# Changes to a minibinder against ribonuclease VapC

The target was VapC, a bacterial ribonuclease.

Target sequence: MDTSVWLEFLKAGKASVRAEMNLLRSRGEVAMVGVVMAELLQGAQSQQELEQLTDWLTALPYLAETEETWARAGNLSFQLRRRGAAGSLLDLLIAALAIEHGCEVYTADEHFRRIPGVKLYKAGG

The site spanned several helices, neighbouring loops and a strand. The 65-residue binder began with its first two helices against the target's helices, followed by a short strand paired with the target's backbone and a third helix.

Starting binder: MRRFFSRRERGIRRLFRALREVRREARERGLDEEEAVPENLFFAAVRYGVPVLVLSPAARRRLEQ

Backbone model:
């Protein structure tokens, strides 16, 4: 039984990547951070979407920011700007949390590769 | 006045559009919408440029304490 087959508009990406993400989620290996949560929630266009997404996101392991997190993000921003490789402060906050907690970042955005200390999750491995 | 959207904001909008299509397809096929959307949430997030954090074994053990 292949319950994922009906999601054909997402099949343009690798089917193995979709299955891998579902496995990570089911094993409690996907973590949430405040910046990503807020960005996802502000994208909702109805109260029902907002409530449903809130339920799903707050069920994930949560990595909390500290004063050190904000300081690390600021330092990363400063260092990257001096090298002409600055990203958004919000992305650097996400990176800081990943560094602090020893997490890998799974992203299609190559800018994360340039952030010192960030480890990228390798799909298919 | 038209609002300028950042790359991340455009990605989030595309993500929600995809999730609504998932919901529509589930409904049309008589499937459970409440299962279909979370099954696709993080795959779509990565596809549309929203980073997903993956816990290392050590980080997971610390959170379970």
């Amino acid at each position: 039984m292949d319950t994922s087959v009906w999601l054909e508009f997402l099949k343009a990406g690798k089917a193995s990547v979709r299955a891998e993400m579902n496995l990570l989620r089911s094993r409690g290996e996907v973590a949430m951070v405040g910046v990503v949560m807020a960005e996802l929630l502000q994208g909702a266009q109805s109260q029902q979407e907002l409530e449903q997404l809130t339920d799903w996101l707050t069920a994930l392991p949560y990595l909390a920011e500290t004063e050190e997190t904000w300081a690390r993000a600021g330092n990363l921003s400063f260092q990257l700007r001096r090298r002409g490789a600055a990203g958004s402060l919000l992305d650097l906050l996400i990176a800081a949390l990943a560094i602090e907690h020893g997490c890998e970042v799974y992203t299609a955005d190559e800018h994360f590769r340039r952030i010192p200390g960030v480890k990228l999750y390798k799909a298919g491995g | 006045m038209r609002r300028f959207f950042s790359r991340r904001e455009r990605g989030i909008r595309r993500l929600f559009r995809a999730l609504r299509e998932v919901r529509r397809e589930a409904r049309e096929r008589g499937l459970d919408e409440e299962e279909a959307v979370p099954e696709n949430l993080f795959f779509a997030a990565v596809r549309y440029g929203v980073p997903v954090l993956v816990l290392s074994p050590a980080a997971r053990r610390r959170l379970e304490q």

All structures and outcomes here came from computation, and no affinity was measured. Changes always refer to binder residues.

1. R8E/E21Q/L55R weakened the modelled interface. In the first helix, binder Arg8 had formed salt bridges with target Glu39 and Asp91, acids that probably repelled the new glutamate. Gln21 lost the contact with target Phe9, while Arg55 kept the backbone bond to target Glu29. The binder also shifted, further obscuring each change's share.

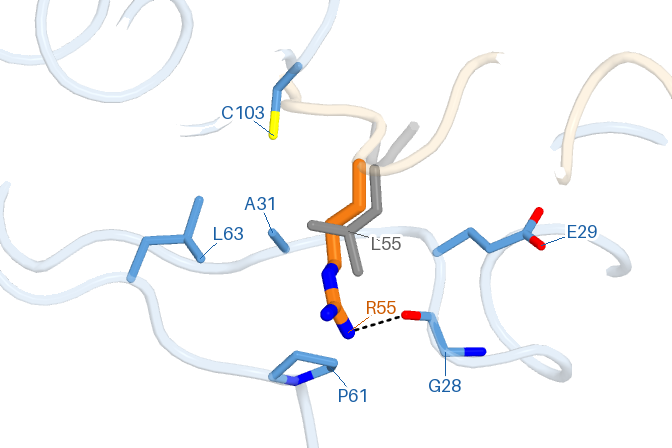
L55R near target Glu29, Ala31 and Pro61, with the old side chain gray, the new one orange and target residues blue. Each close-up shows one of several predicted models, with close polar atoms joined by dashes; some don't hold up in repeat predictions, and the text doesn't count them.

2. With A18T/A26I/L55F, the binder was predicted to hold the target far less firmly. The first-helix alanines had rested against target Phe9 and Trp6, and their branched replacements largely lost those contacts, perhaps for lack of room. Phe55, just past the strand, additionally reached target Leu63 and Cys103 without rescuing the variant.

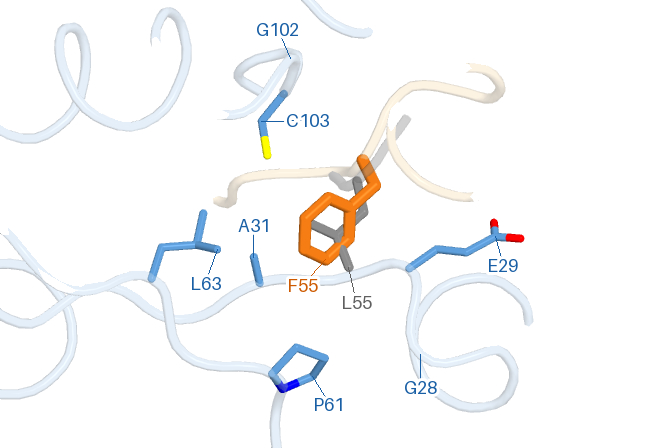
L55F near target Ala31, Pro61, Leu63 and Cys103.

3. A18M/V37Y/N40K was expected to weaken binding greatly. Met18 still met target Phe9. In the second helix, Tyr37 traded target Trp56 for the polar Glu49 and Gln52, and Lys40 kept target Leu10 but lost Leu7. Giving up nonpolar contact may have been the cost.

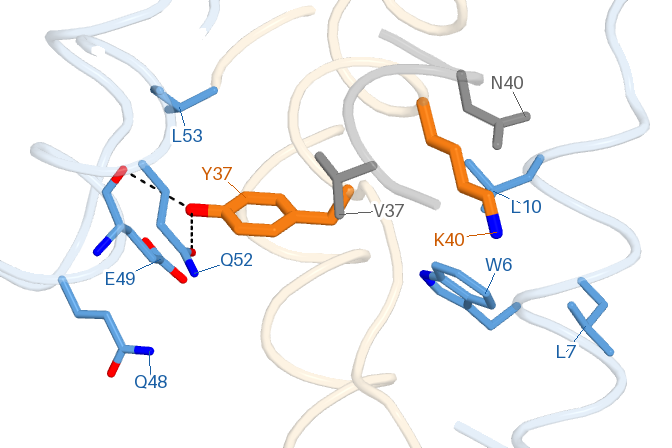
V37Y/N40K near target Leu7, Leu10, Glu49 and Gln52.

4. The E25R/P38D/V54I variant was predicted to bind neither better nor worse than the best design so far. Asp38 added a salt bridge to target Arg25, while binder position 25 lost target Trp6. On the strand, Ile54 met target Leu24 and Tyr121 as valine had.

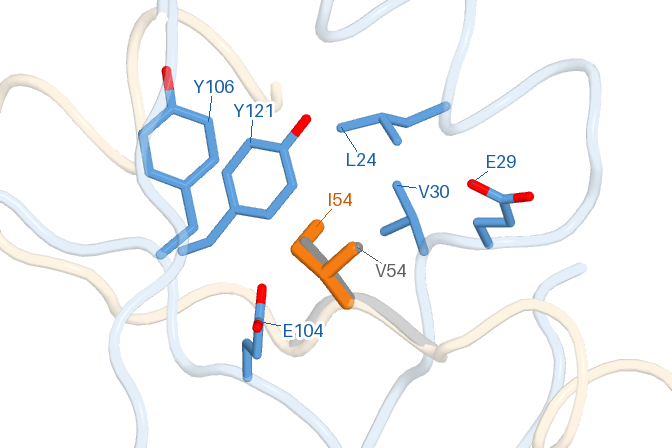
V54I near target Leu24, Glu104 and Tyr121.

5. With A36M/E39S/L55K in place, the modelled binder fell far short of the best design so far, still the starting one. Met36 lost alanine's contact with target Trp6, and Ser39 hydrogen-bonded to target Asn22. Lys55 kept its backbone bond but left target Ala31 and Pro61, again reducing nonpolar contact.

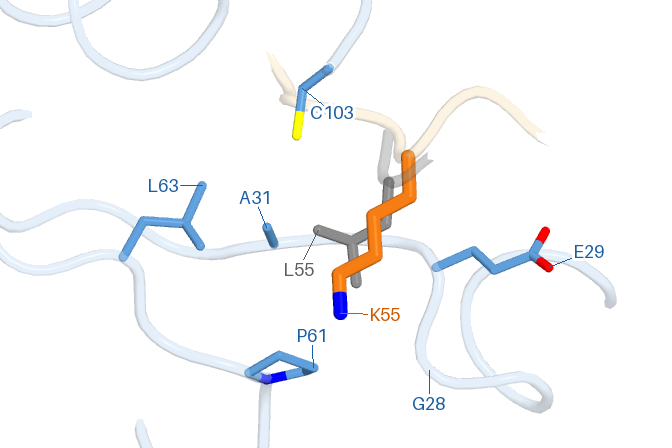
L55K near target Glu29, Ala31 and Pro61.

6. P38Y/E39D/V50I strengthened the modelled interface and was carried forward. In the second helix, Tyr38 gave up proline's backbone bond to target Arg25 but lay against both that arginine and Trp56. Asp39 kept the backbone bond to target Asn22 and added a salt bridge to Arg25. Loop residue Ile50 only grazed the target, like valine before it, so the gain plausibly arose around the arginine.

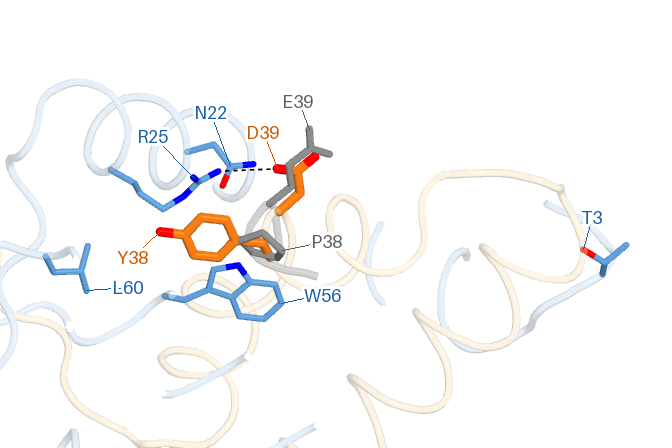
P38Y/E39D near target Asn22, Arg25 and Trp56.

7. With L15F/V37A/F43P, the binder was predicted to hold the target about as firmly as the new best design. Phe15 gained contact with target Leu40, and the smaller Ala37 still reached target Trp56. Pro43 kept target Arg18 and exchanged Val17 for Met21. These changes were not kept.

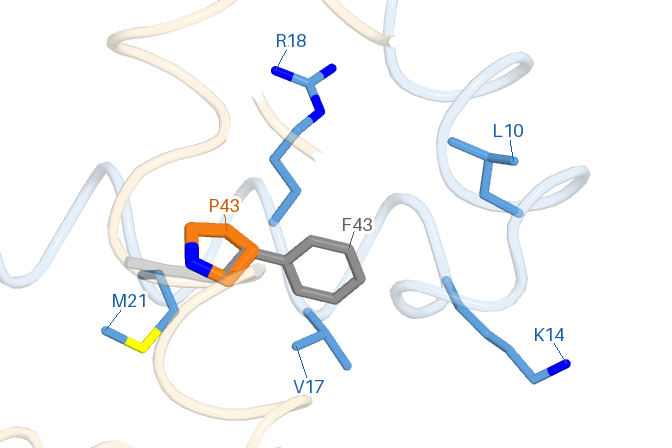
F43P near target Val17, Arg18 and Met21.

8. L15P/E25L/F43W was expected to weaken binding sharply. Binder Leu15 had hardly met the target, so any harm from proline probably came through distorting the first helix. Leu25 moved from target Leu7 to Trp6, and the bulky Trp43 kept target Val17 but lost Arg18.

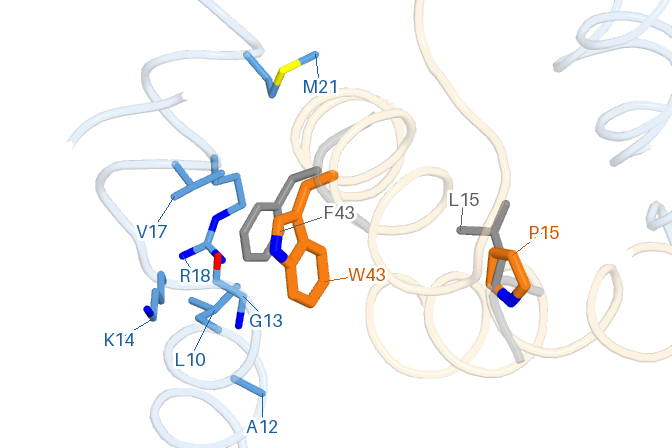
F43W/L15P with target Leu10, Val17, Arg18 and Met21.

9. The Y38L/F43P/L55G variant looked level with the best design so far in predicted binding. Leu38 preserved the contacts with target Arg25 and Trp56, and Pro43 met target Leu10 and Met21. Gly55 retained only the backbone bond to target Glu29, suggesting that a side chain there was dispensable.

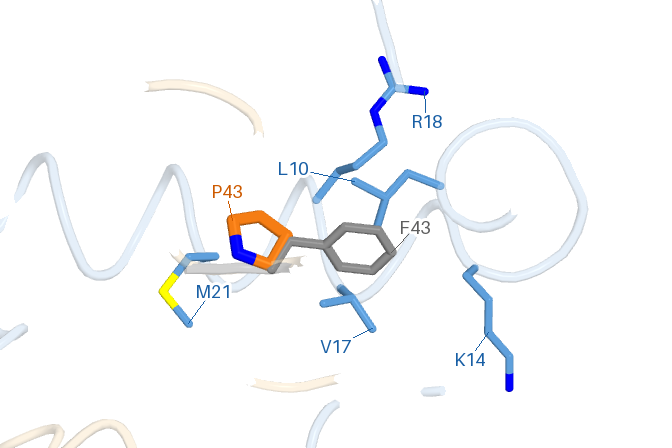
F43P near target Leu10, Val17 and Met21.

10. With V46F/V52F/L53K in place, the modelled binder badly underperformed the best design so far. The phenylalanines added contacts with target Ala108 and Met32. On the strand, Lys53 reached beyond leucine's partner, target Ala98, in among Val33, Leu63 and Ile94. Burying a charge in this nonpolar pocket was probably costly, despite a hydrogen bond to the target's backbone. Binder Asp39 also lost its salt bridge.

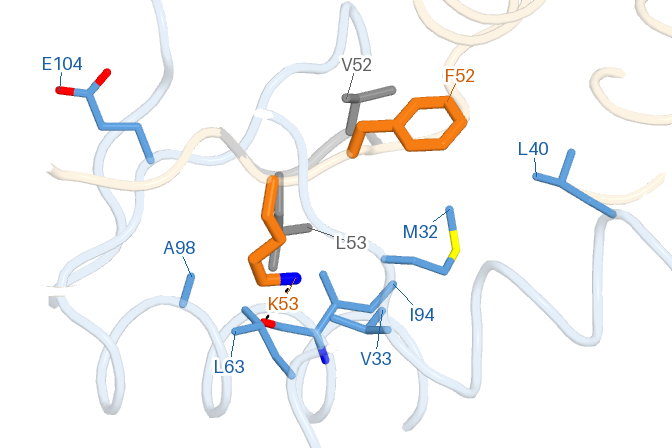
L53K/V52F near target Met32, Val33, Ile94 and Ala98.

11. I12A/Y38E/L63F weakened the computed interface. In the first helix, Ala12 seemed too short to replace isoleucine against target Glu39 and Leu40. Glu38 gained a salt bridge to target Arg25, and third-helix Phe63 spread onto target Pro61 and Tyr62, but these additions did not yield a better design.

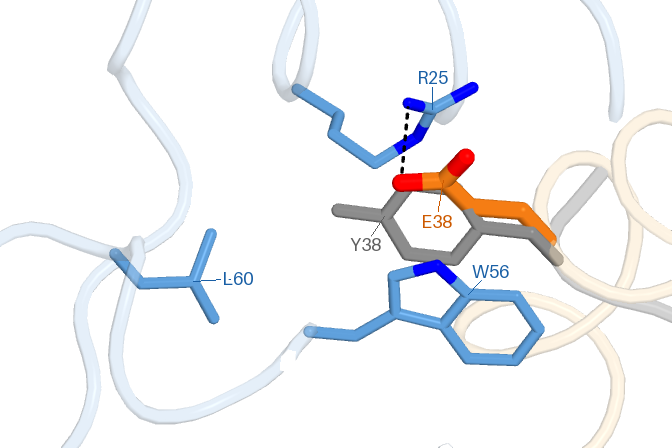
Y38E near target Arg25, Trp56 and Leu60.

12. With R20K/E25G/V54T, the binder's predicted hold was about as firm as before. Lys20 lost arginine's links to target Gln45 and Glu49, although binder Arg23 picked up the salt bridge, possibly compensating. Gly25 left target Leu7. Thr54 kept the strand pairing, losing target Leu24 but adding a hydrogen bond to the backbone of Glu104.

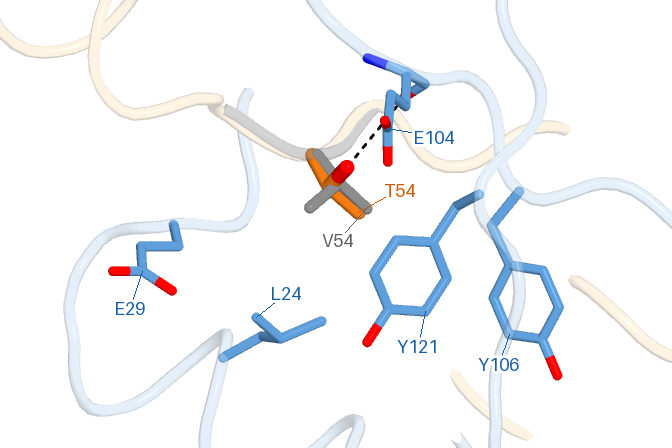
V54T near target Leu24, Glu104 and Tyr121.

13. F16P/R20N/D39E was expected to weaken binding greatly. Pro16 lost the ring's contacts with target Leu40, Ala44 and Leu53, and may have disrupted the first helix. Asn20 and Glu39 lost the salt bridges to target Glu49 and Arg25, respectively. Any of these could have contributed.

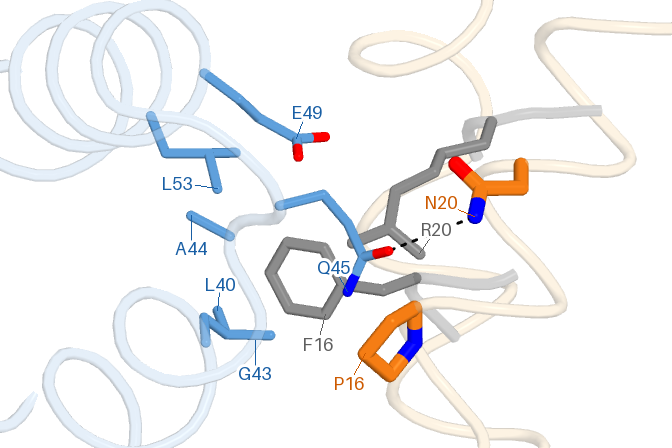
F16P/R20N near target Leu40, Gly43, Gln45 and Glu49.

14. The A18S/Y38L/R47H variant was modelled as neither a better nor a worse binder than the best design so far. Ser18 moved from target Trp6 to Phe9, and His47 kept target Phe9 while adding Leu10. Leu38 again covered target Arg25 and Trp56, suggesting that this position needed no aromatic ring.

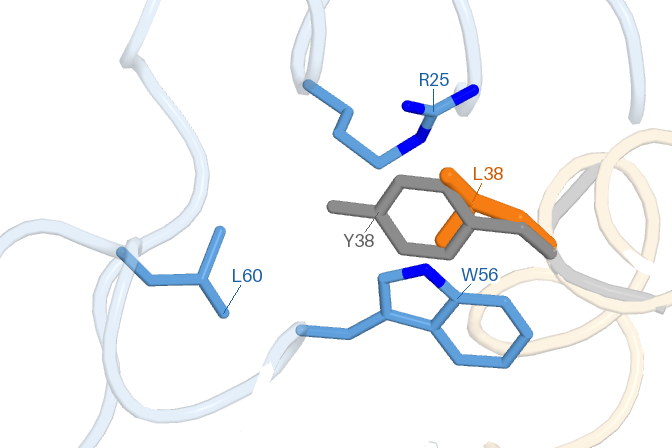
Y38L near target Arg25, Trp56 and Leu60.

15. With I12V/F16Y/L53F in place, the binder was predicted to outbind the best design so far, and the changes were kept. Phe53 extended from target Ala98 to Ala31, Val33, Leu63, Ile94 and Leu97, apparently suiting the pocket where lysine had brought a charge. Tyr16 retained phenylalanine's contacts, reached target Glu49 and hydrogen-bonded to the backbone of target Leu40. Val12 kept target Leu40 but lost Glu39. Binder Arg7 also gained contacts, so no single change could be credited.

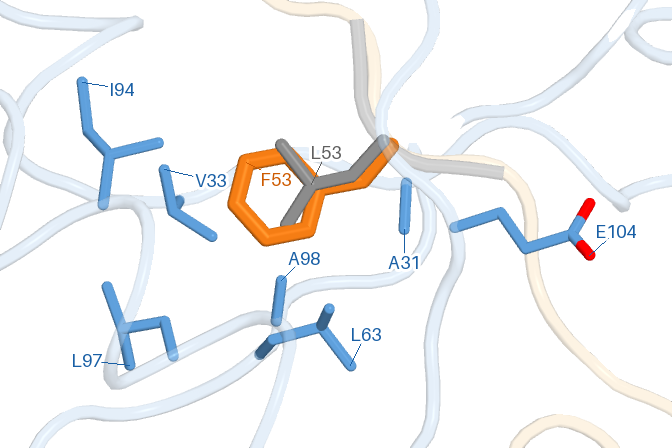
L53F near target Val33, Leu63, Ile94, Leu97 and Ala98.

16. R7N/V12L/R62Q greatly weakened the modelled interface. Binder Arg7 had formed salt bridges with target Asp91 and Asp109 and touched His111, all lost with the short, neutral asparagine. Leu12 switched from target Leu40 to Glu39, and Gln62 lost the hydrogen bond to the backbone of target His101. Removing charge beside the acidic patch was a likely contributor.

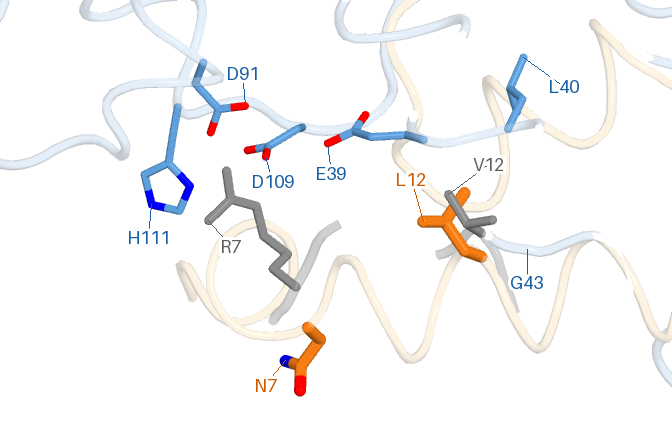
R7N/V12L near target Glu39, Leu40, Asp91 and Asp109.

17. With R24L/E34D/F43Y, the binder was predicted to hold the target about as firmly, and the changes were not kept. Leu24 lost a hydrogen bond to target Thr3, while Asp34 gained one to target Gln52. Tyr43 kept target Val17 and Arg18 and added Leu10.

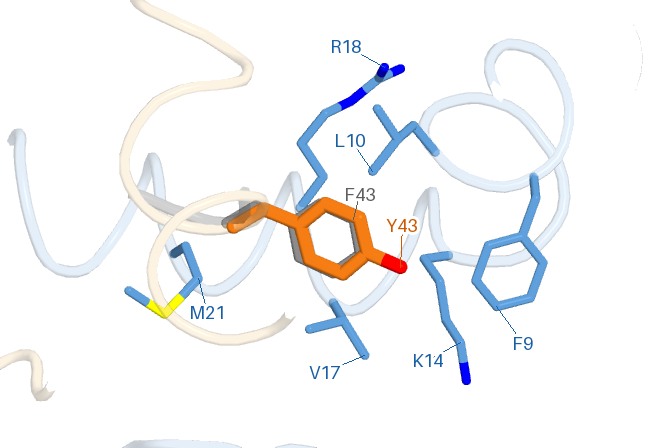
F43Y near target Leu10, Val17 and Arg18.

The best design overall came from step 15, combining P38Y/E39D/V50I with I12V/F16Y/L53F. Its interface was confidently predicted and ranked far above the starting one.

Final binder: MRRFFSRRERGVRRLYRALREVRREARERGLDEEEAVYDNLFFAAVRYGIPVFVLSPAARRRLEQ

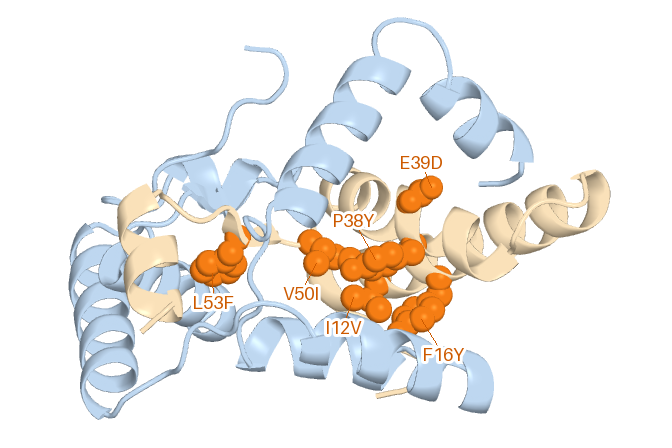
The final complex, with the target pale blue, the binder pale orange and side chains that differ from the start as orange spheres.

## What the predictions favored

In the binder's first helix, the predictions favored arginines at 7 and 8 facing target Glu39, Asp91 and Asp109. They also favored valine or isoleucine at 12 and an aromatic ring at 16, both beside target Leu40. In the second helix, the preferred pairing was tyrosine or leucine at 38 against target Trp56, with aspartate at 39 next to target Arg25.

Binder residues 52 to 55 supplied backbone pairing, and the best design placed phenylalanine at 53 in the target's nonpolar pocket. Positions 25, 43 and 54 accepted varied side chains.

The predictions disfavored variants with proline in the first helix, lysine in the pocket, or loss of the arginines facing the acidic patch. Larger side chains at 18 and 55 also appeared only in losing variants. Because changes always came in groups, each of these preferences remained an inference.